# Antibody Fv variants against a MafI family immunity protein

The target is a MafI family immunity protein from Enterobacteriaceae, and the binder is an antibody Fv with a heavy chain (HC) and a light chain (LC).

Target: MDIKYKEIEAKLFELIDMLKTCFTQTELDEVIEFIKYNEYGLALDTVIDIIIEEDKKINNDILNMMIKLSNIMNLDSESLNKKMIAYIL

Starting design: VH: EVQLQQSGAELVRPGASVKLSCTASGFTFTKYYFHWVKQRPEQGLEWIGRILIQAGIIRYAPKFQDKATITADTSSNTAYLQLSSLTSEDTAVYYCTRSRFSRRTRLEYWGQGTTLTVSS VL: DIQMTQTTSSLSASLGDRVTISCRASQDISSYINWYQQKPDGTVKLLIYYAKKLHSGVPSRFSGSGSGTDYSLTISNLEQEDIATYFCQQDSYIPSTFGGGTKLEIK

Here is the predicted structure of the unmutated complex.
């Protein structure tokens, strides 16, 4: 198993732990399901979708972890940041 | 411009199998959930299951787990529903639908429906 | 599975009327309810999602309301094109489930 994937998975579970303050367990379980399928990009996208659809308010620590994950996975961090601005406490 | 074009009506005998198709255009096929919905006049609408094409993740309603097989072919942008061991209870209109890849089953686009008739 | 009940199976109204279609869930679905219109030719469209949010391109005469287990769809200023069957659907739990439908006819 690639060490990079282990780092991504660990940070995703760290993000999940941070999200326990505003996500329901059902919401977290859907994110975890994508992790189980090694779909780490879709797991992060699911977090984004839940924030937008449920109008969650997140702190800067959560946003910073999401951006860090996006960068490690070579995803569009600028687009992520733009989408999340309206949801920051 | 989003289109879901379903295959034509089918007349089949009990005990046979059938494979219904749904060809997508106007969007990136792999980034969405595709769902199948069964409609009988007296039973209303029933959600059969969904596929997330990018991940190959398939989920069925328990009622359909031994009846339905959902697949997709990314080279032809086509989702499929296979129904096995057909009975008269399988006579229905079957809809292909699309939702965002989200945990919600918000069926934003629908195909035209395919009529399946199971008759001896 | 969550049972969705539309107790009115058909209803008849006049052009310009205000009609309300009810839907009850067998347990709390936290406003995760969608409404669909099925025209006589079989065409299906999403109208309302998350109990009250209007889907893109849907006329503002459609509105949703309710919470908990009790929800409704209201059509104001009824038009000829509103002849259809209306279905509610919960998307809080898997499998997603539908109400039995309410057929709307215009006198």
């Amino acid at each position: 198993m690639d060490i990079k994937y282990k780092e991504i998975e660990a940070k995703l579970f760290e993000l999940i732990d941070m999200l326990k303050t505003c996500f329901t367990q059902t919401e977290l379980d859907e994110v975890i399901e994508f992790i189980k399928y090694n779909e780490y990009g879709l797991a992060l996208d699911t977090v984004i979708d839940i924030i937008i659809e449920e109008d969650k308010k997140i702190n800067n620590d959560i946003l910073n972890m999401m951006i860090k994950l996006s960068n490690i996975m070579n995803l569009d961090s600028e687009s992520l940041n733009k989408k999340m601005i309206a949801y920051i406490l | 411009e989003v289109q879901l074009q379903q295959s034509g009506a089918e007349l089949v005998r009990p005990g046979a199998s059938v494979k219904l198709s749904c060809t997508a255009s106007g969007f990136t096929f792999t980034k969405y959930y595709f769902h199948w919905v069964k409609q009988r006049p007296e039973q209303g609408l029933e959600w059969i299951g969904r596929i997330l094409i990018q991940a190959g993740i398939i989920r069925y309603a328990p009622k359909f787990q031994d009846k339905a097989t959902i697949t997709a072919d990314t080279s032809s942008n086509t989702a499929y529903l296979q129904l096995s061991s057909l009975t008269s209870e399988d006579t229905a209109v079957y809809y292909c639908t699309r939702s965002r890849f989200s945990r919600r089953t918000r069926l934003e686009y629908w195909g035209q429906g395919t009529t399946l008739t199971v008759s001896s | 599975d969550i049972q969705m009940t539309q107790t009115t199976s058909s209803l008849s109204a006049s052009l310009g009327d205000r009609v309300t279609i009810s839907c009850r869930a067998s347990q709390d679905i936290s406003s995760y309810i969608n409404w669909y219109q099925q025209k006589p030719d079989g065409t299906v469209k999403l109208l309302i999602y998350y109990a009250k949010k209007l889907h893109s391109g849907v006329p503002s005469r459609f509105s949703g309301s309710g919470s908990g287990t009790d929800y409704s769809l209201t059509i104001s200023n009824l038009e000829q094109e509103d002849i259809a069957t209306y279905f509610c659907q919960q998307d809080s739990y898997i499998p997603s489930t539908f109400g039995g439908g309410t057929k709307l006819e215009i006198k």

Structures and rankings alike are computed by a structure prediction model and have not been tested by experiment. Residues are numbered sequentially along each chain, not by an antibody scheme.

## 1. HC I57R and HC R59N

This variant carries two substitutions in CDR-H2, HC I57R and HC R59N, and it ranks worse than the parent, which here is the starting design. The first puts a positive charge where there was a greasy side chain; the second replaces a positive charge with a neutral amide. Neither parent nor variant is placed on the target with confidence, so there are no reliable contacts to explain the drop. The parent stays as it is.

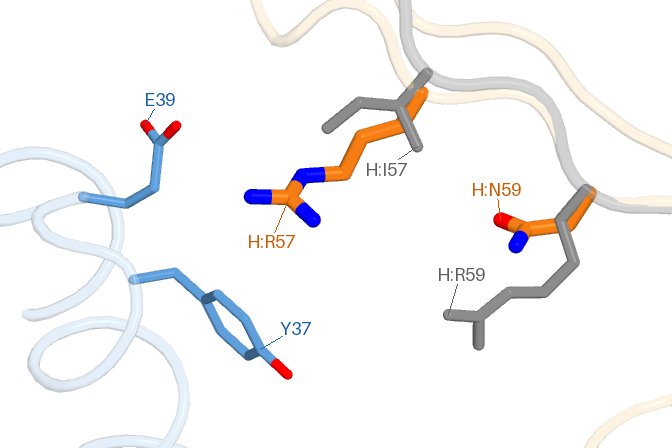
HC I57R and HC R59N near target Y37 and E39, with the old side chains in gray, the new ones in orange and the target's residues in blue; the old binder is laid onto the new pose. Only one of the repeated predictions is pictured each time, with dashes for its possible hydrogen bonds; the discussion ignores those that don't recur across predictions.

## 2. HC I57V, HC R59W, HC F101N and HC R103L

Four substitutions come together: I57V and R59W in CDR-H2, and F101N and R103L in CDR-H3, all on the heavy chain. Against the same parent, the variant ranks worse. Two arginines give way to uncharged side chains, and an aromatic ring in CDR-H3 becomes a small polar group. Once more the model settles on no dependable pose before or after, so the contacts cannot say which change matters. None of the four is carried forward.

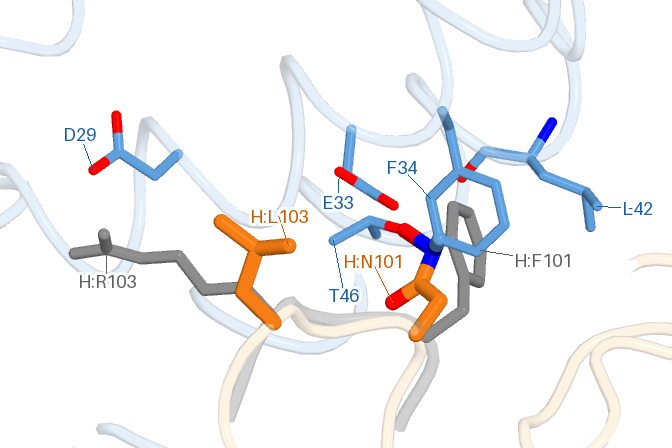
HC F101N and HC R103L near target D29, E33, F34, L42 and T46, with the old binder laid onto the new pose.

## 3. HC T105N and LC Y32E

Here HC T105N in CDR-H3 is paired with LC Y32E in CDR-L1. The variant ranks far better and becomes the new parent, so both substitutions are kept. It is also placed on the target with confidence, which the starting design is not. In that pose LC E32 hydrogen-bonds to target T26 and packs against it, while HC N105 makes no lasting contact. A polar, charged side chain plausibly suits the polar threonine, but the old pose is too uncertain for a comparison, and the pair was not tested separately.

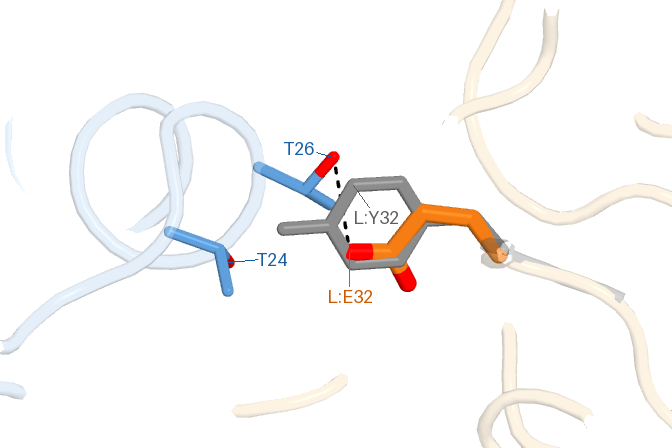
LC Y32E near target T24 and T26, with the old binder laid onto the new pose.

## 4. HC F101Q and LC D91Y

The substitutions are HC F101Q in CDR-H3 and LC D91Y in CDR-L3. Together they rank better than the parent, and both are carried forward. In the parent, HC F101 lies against target F34, L42, D45, T46 and D49; as glutamine it keeps only L42. Elsewhere, the backbone of HC R103 gains a hydrogen bond to target E30, and its side chain now packs against E53. LC residue 91 makes only slight contact with target T26 in either form. One likely factor is that a polar glutamine sits more comfortably than a phenylalanine among D45, T46 and D49, though the contribution of D91Y remains unseparated.

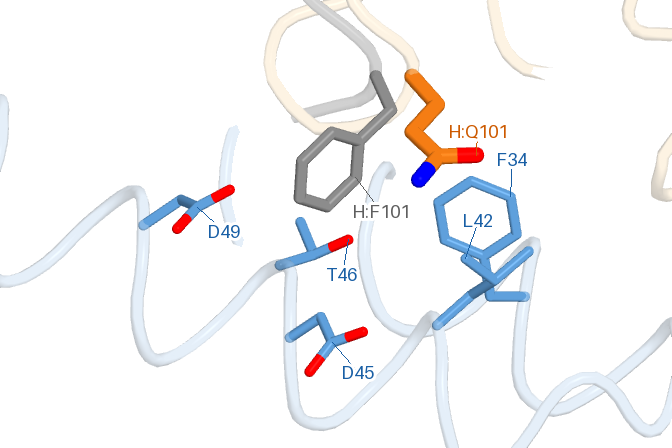
HC F101Q near target F34, L42, D45, T46 and D49.

## 5. HC A55T and HC I57F

Both substitutions, HC A55T and HC I57F, fall in CDR-H2. The variant ranks level with the parent, so the parent is retained. HC T55 keeps its contact with target E39 but loses F34. HC F57 holds on to target Y37 and picks up E39, giving up E33 and F34. Further away, HC K31 forms a salt bridge with target D45 and HC Y33 hydrogen-bonds to E30 and packs on it, while HC S102 loses its contacts with T46 and D49. Gains and losses seem roughly to cancel.

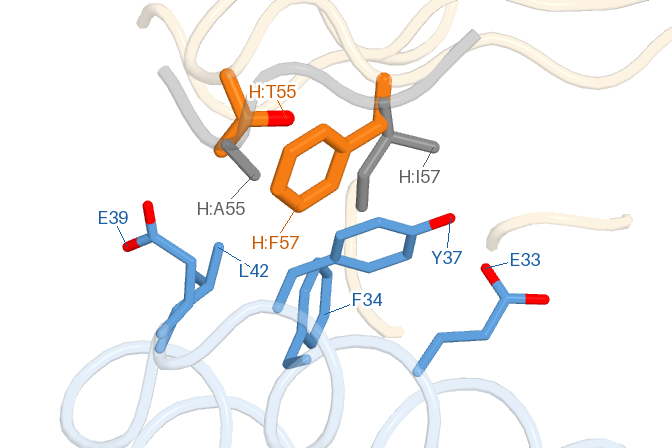
HC I57F and HC A55T near target E33, F34, Y37, E39 and L42.

## 6. HC F29D, HC L52F, LC S92Y and LC I94R

This variant combines F29D in CDR-H1 and L52F in CDR-H2 of the heavy chain with S92Y and I94R in CDR-L3 of the light chain. It ranks better, and all four substitutions join the parent. HC L52 packs on target F34 alone; HC F52 covers both F34 and L42, as a larger aromatic side chain plausibly would. HC D29 makes no steady contact, LC Y92 only grazes T26 and LC R94 only grazes D29. HC K31 now packs on L42, and HC Y33 hydrogen-bonds to E30 and packs on it. In exchange, HC A55 loses F34, HC S102 loses its hydrogen bond to D49 and the HC R103 backbone loses its bond to E30. The four were not tested apart, so the credit is shared.

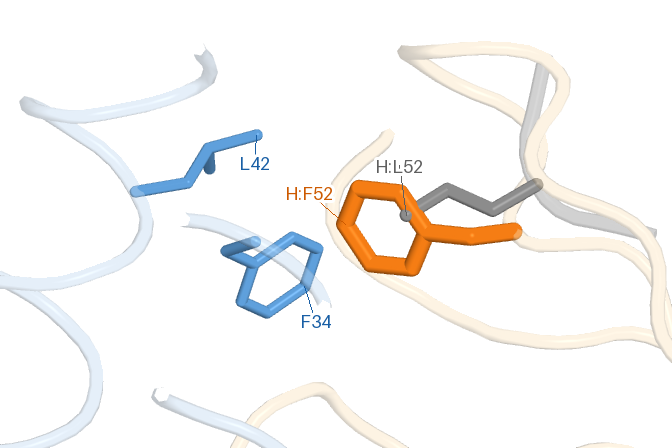
HC L52F near target F34 and L42.

## 7. HC E108A and LC K53R

HC E108A in CDR-H3 and LC K53R in CDR-L2 make up this variant, which ranks far worse. Neither is kept. LC R53 preserves the salt bridge that K53 makes with target E54, as expected when one positive charge replaces another. HC residue 108 has no steady contact before or after. What disappears lies elsewhere: HC Y33 no longer bonds to or packs on target E30, and the HC S102 backbone loses its hydrogen bond to the same residue. The contacts do not reveal which substitution causes this.

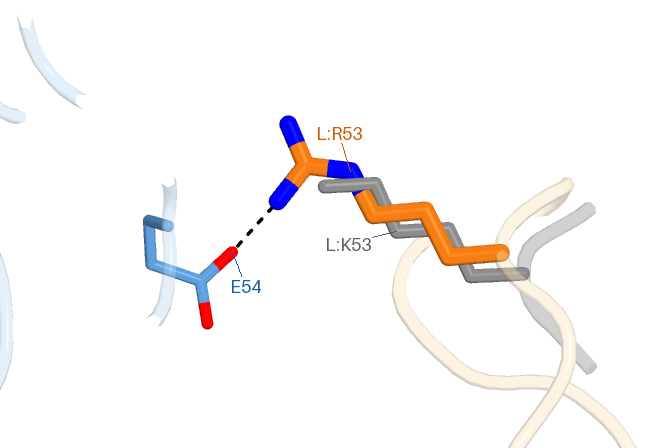
LC K53R near target E54.

## 8. HC Y33N and LC R94G

The next pair is HC Y33N in CDR-H1 and LC R94G in CDR-L3. It ranks worse, and the parent stands. HC Y33 hydrogen-bonds to target E30 and packs on it; HC N33 has no steady contact, probably because asparagine is smaller and lacks the aromatic ring. LC G94 also gives up a faint touch on D29. HC R103 partly compensates with a backbone hydrogen bond to E30 and a salt bridge with E54, but the HC S102 backbone loses its own bond to E30.

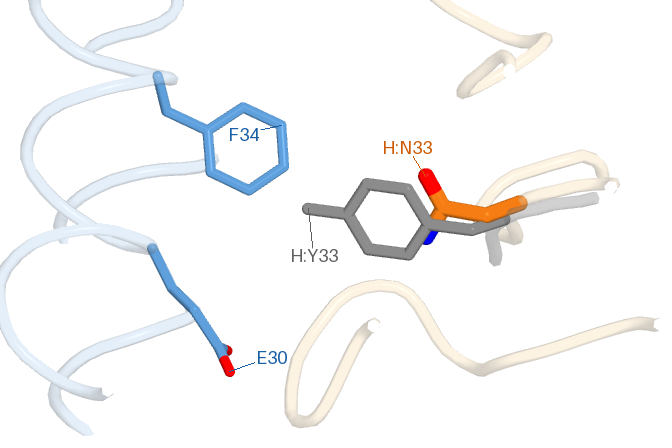
HC Y33N near target E30 and F34.

## 9. HC R59T and LC Y92W

With HC R59T in CDR-H2 and LC Y92W in CDR-L3, the variant ranks far worse than the parent and is dropped. HC R59 forms a salt bridge with target E33; HC T59 merely brushes it, since threonine has no charge to offer a glutamate. LC W92 actually gains contact, packing on target Q25 and T26 where Y92 only grazed T26. That gain does not rescue the ranking. HC Y33 loses E30 again, as does the HC S102 backbone.

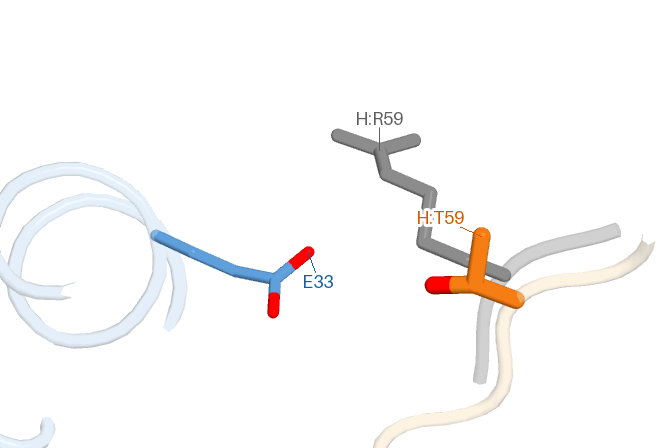
HC R59T near target E33.

## 10. HC I57Y, HC I58F, LC Y50N and LC Y91R

Two CDR-H2 substitutions, HC I57Y and HC I58F, accompany LC Y50N in CDR-L2 and LC Y91R in CDR-L3. The result ranks far worse, and the parent is unchanged. Several contacts are nevertheless new: HC Y57 hydrogen-bonds to target E39 and packs on it, LC N50 hydrogen-bonds to E54, HC R100 forms a salt bridge with D49, and HC S102 hydrogen-bonds to D49 and packs on I50. Against these, HC residue 57 loses E33 and F34, HC A55 loses E39 and HC Y33 loses E30. HC F58 touches nothing steadily, and LC R91 only grazes T26. The contacts alone do not account for so large a fall.

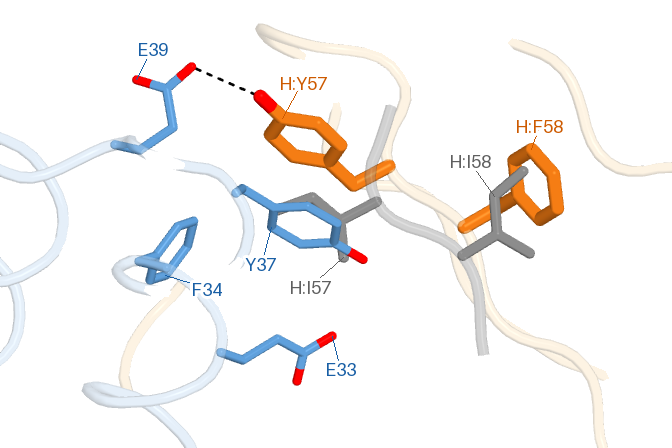
HC I57Y and HC I58F near target E33, F34, Y37 and E39.

## 11. HC Y33L, HC R50K, HC F52P and LC Y91W

This variant changes CDR-H1 with HC Y33L, CDR-H2 with HC R50K and HC F52P, and CDR-L3 with LC Y91W. It ranks far worse, and the model no longer places it with confidence. The parent remains. In that parent, HC Y33 contacts target E30, HC R50 forms a salt bridge with E33, and HC F52 packs on F34 and L42. R50K keeps the positive charge, so the loss of two aromatic side chains at 33 and 52 is the more likely problem, but nothing here separates the four.

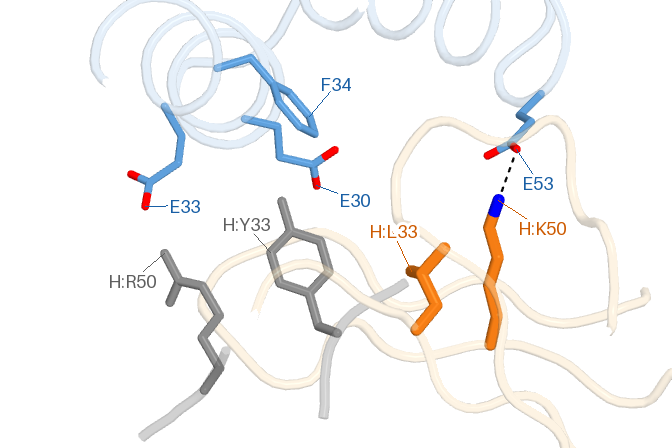
HC Y33L and HC R50K near target E30, E33, F34 and E53.

## 12. HC A55S, HC N105F, LC Y50F and LC Y92E

HC A55S in CDR-H2, HC N105F in CDR-H3, LC Y50F in CDR-L2 and LC Y92E in CDR-L3 are combined. Far worse is how this variant ranks, and the parent is kept. LC E92 gains a hydrogen bond to target T26, yet HC S55 hardly meets E39, and HC F105 and LC F50 lose their light touches on T26 and T24. HC Y33 swaps target E30 for packing on F34, and HC I57 loses E33. The lost contacts with two glutamates may contribute, but the responsible substitution is unclear.

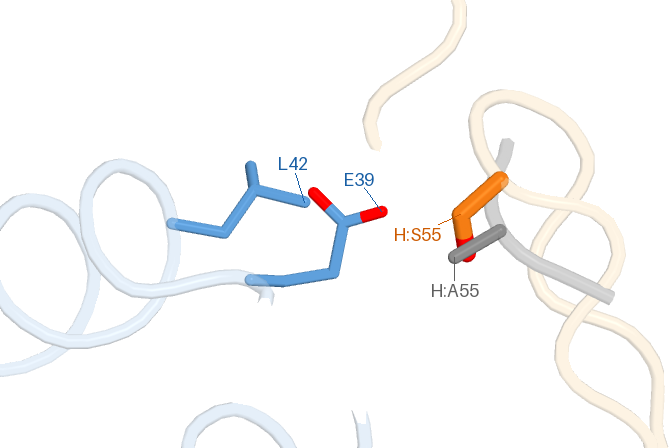
HC A55S near target E39 and L42.

## 13. HC R104H and LC K53Y

One substitution is HC R104H in CDR-H3, the other LC K53Y in CDR-L2. The variant ranks far worse and has no trustworthy pose, so the parent stays. There, HC R104 packs on target E30 and forms a salt bridge with E33, while LC K53 forms one with E54. Histidine is largely uncharged at neutral pH and tyrosine is neutral too, so both probably weaken the attraction to these acidic residues.

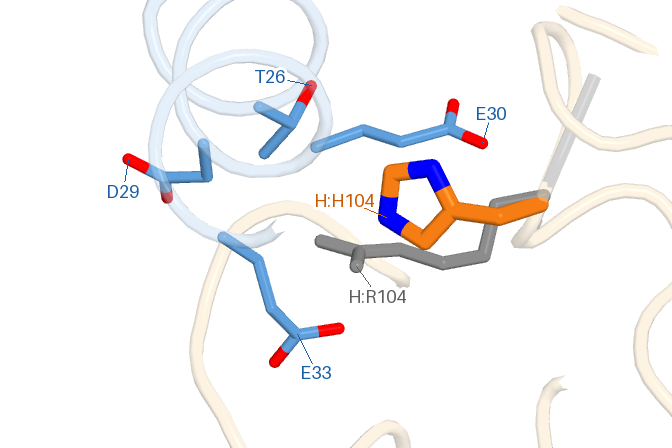
HC R104H near target T26, D29, E30 and E33, with the variant laid onto the earlier design's pose.

## 14. HC R106H and LC K53Y

LC K53Y appears again, now with HC R106H in CDR-H3. This combination ranks far worse, also without a confident placement, and the parent is retained. In the parent, HC R106 and LC K53 both form salt bridges with target E54. The variant replaces both partners of that glutamate with largely neutral side chains, a plausible reason for the drop. Since K53Y is never tried alone, its share is unknown.

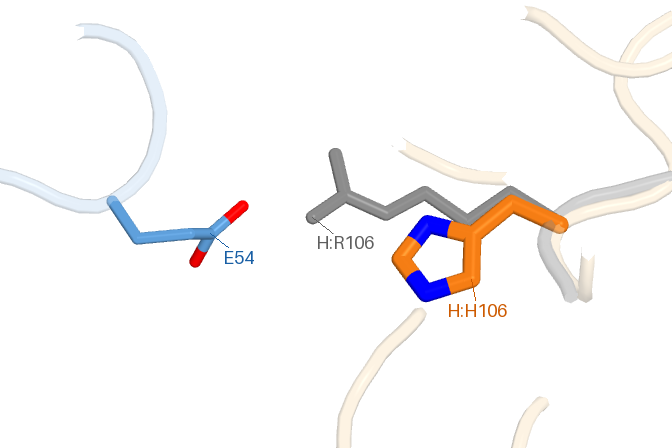
HC R106H near target E54, with the variant laid onto the earlier design's pose.

## 15. HC K31Q, HC R50G, HC S102K and LC K53R

The substitutions are HC K31Q in CDR-H1, HC R50G in CDR-H2, HC S102K in CDR-H3 and LC K53R in CDR-L2. The variant ranks far worse, its pose is uncertain, and the parent stays in place. In the parent, HC K31 packs on target L42 and forms a salt bridge with D45, HC R50 forms one with E33, and HC S102 packs on D49 and bonds to E30 through its backbone. Losing the positive charges at 31 and 50 likely hurts, while K53R keeps its charge.

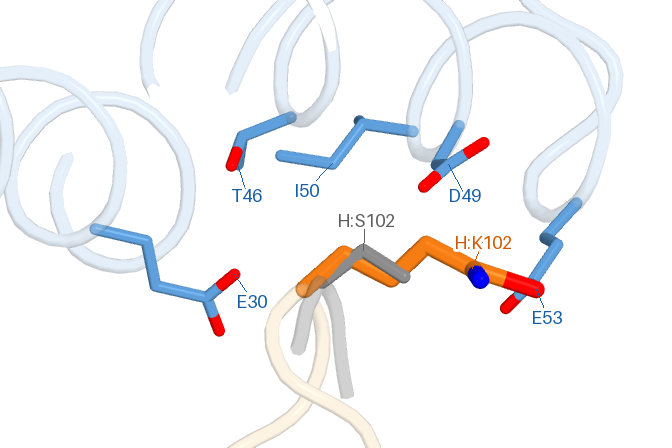
HC S102K near target E30, T46, D49, I50 and E53.

## The best-ranked design

The variant from section 6 remains the best and ranks far better than the starting design. It carries HC F29D, L52F, F101Q and T105N, and LC Y32E, D91Y, S92Y and I94R.

Final design: VH: EVQLQQSGAELVRPGASVKLSCTASGFTDTKYYFHWVKQRPEQGLEWIGRIFIQAGIIRYAPKFQDKATITADTSSNTAYLQLSSLTSEDTAVYYCTRSRQSRRNRLEYWGQGTTLTVSS VL: DIQMTQTTSSLSASLGDRVTISCRASQDISSEINWYQQKPDGTVKLLIYYAKKLHSGVPSRFSGSGSGTDYSLTISNLEQEDIATYFCQQYYYRPSTFGGGTKLEIK

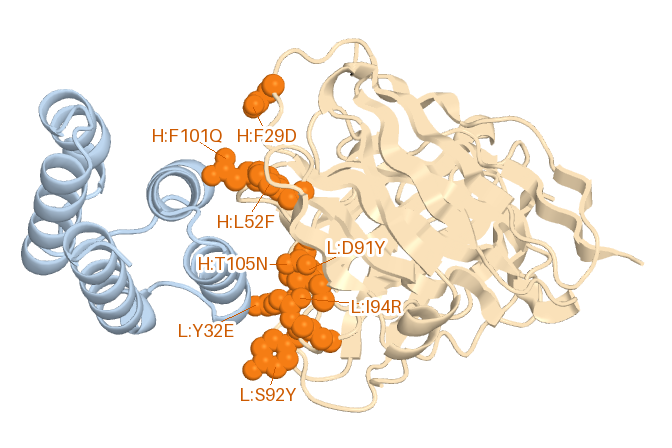
The whole final complex, with the target in pale blue, the binder in pale orange and the side chains that differ from the start as orange spheres.

## What this target wants from a binder

The predictions favor a positively charged binding surface against the target's acidic helices. In the final model, HC R50, R59 and R104 form salt bridges with target E33, HC K31 with D45, HC R103 with E53, and HC R106 and LC K53 with E54. Every variant that neutralizes one of these ranks worse or far worse, though always alongside other substitutions. Keeping the charge is no guarantee: R50K and K53R appear only in variants that rank far worse.

Between the charges, the model favors an aromatic side chain at HC 52, over target F34 and L42, and tyrosine at HC 33, against E30. Asparagine and leucine at 33 both accompany lower rankings. HC 57 suits isoleucine, which packs on E33, F34 and Y37; phenylalanine there ranks level when paired with A55T. Small alanine fits at HC 55, beside E39.

Polar side chains are favored at two places: glutamine at HC 101, which in the final model packs on F34 and hydrogen-bonds to T46, and glutamate at LC 32, which meets T26. What the predictions advise against is trading away the arginines and lysines that face the acidic residues, or giving up the tyrosine at HC 33, for the sake of new contacts at the edge.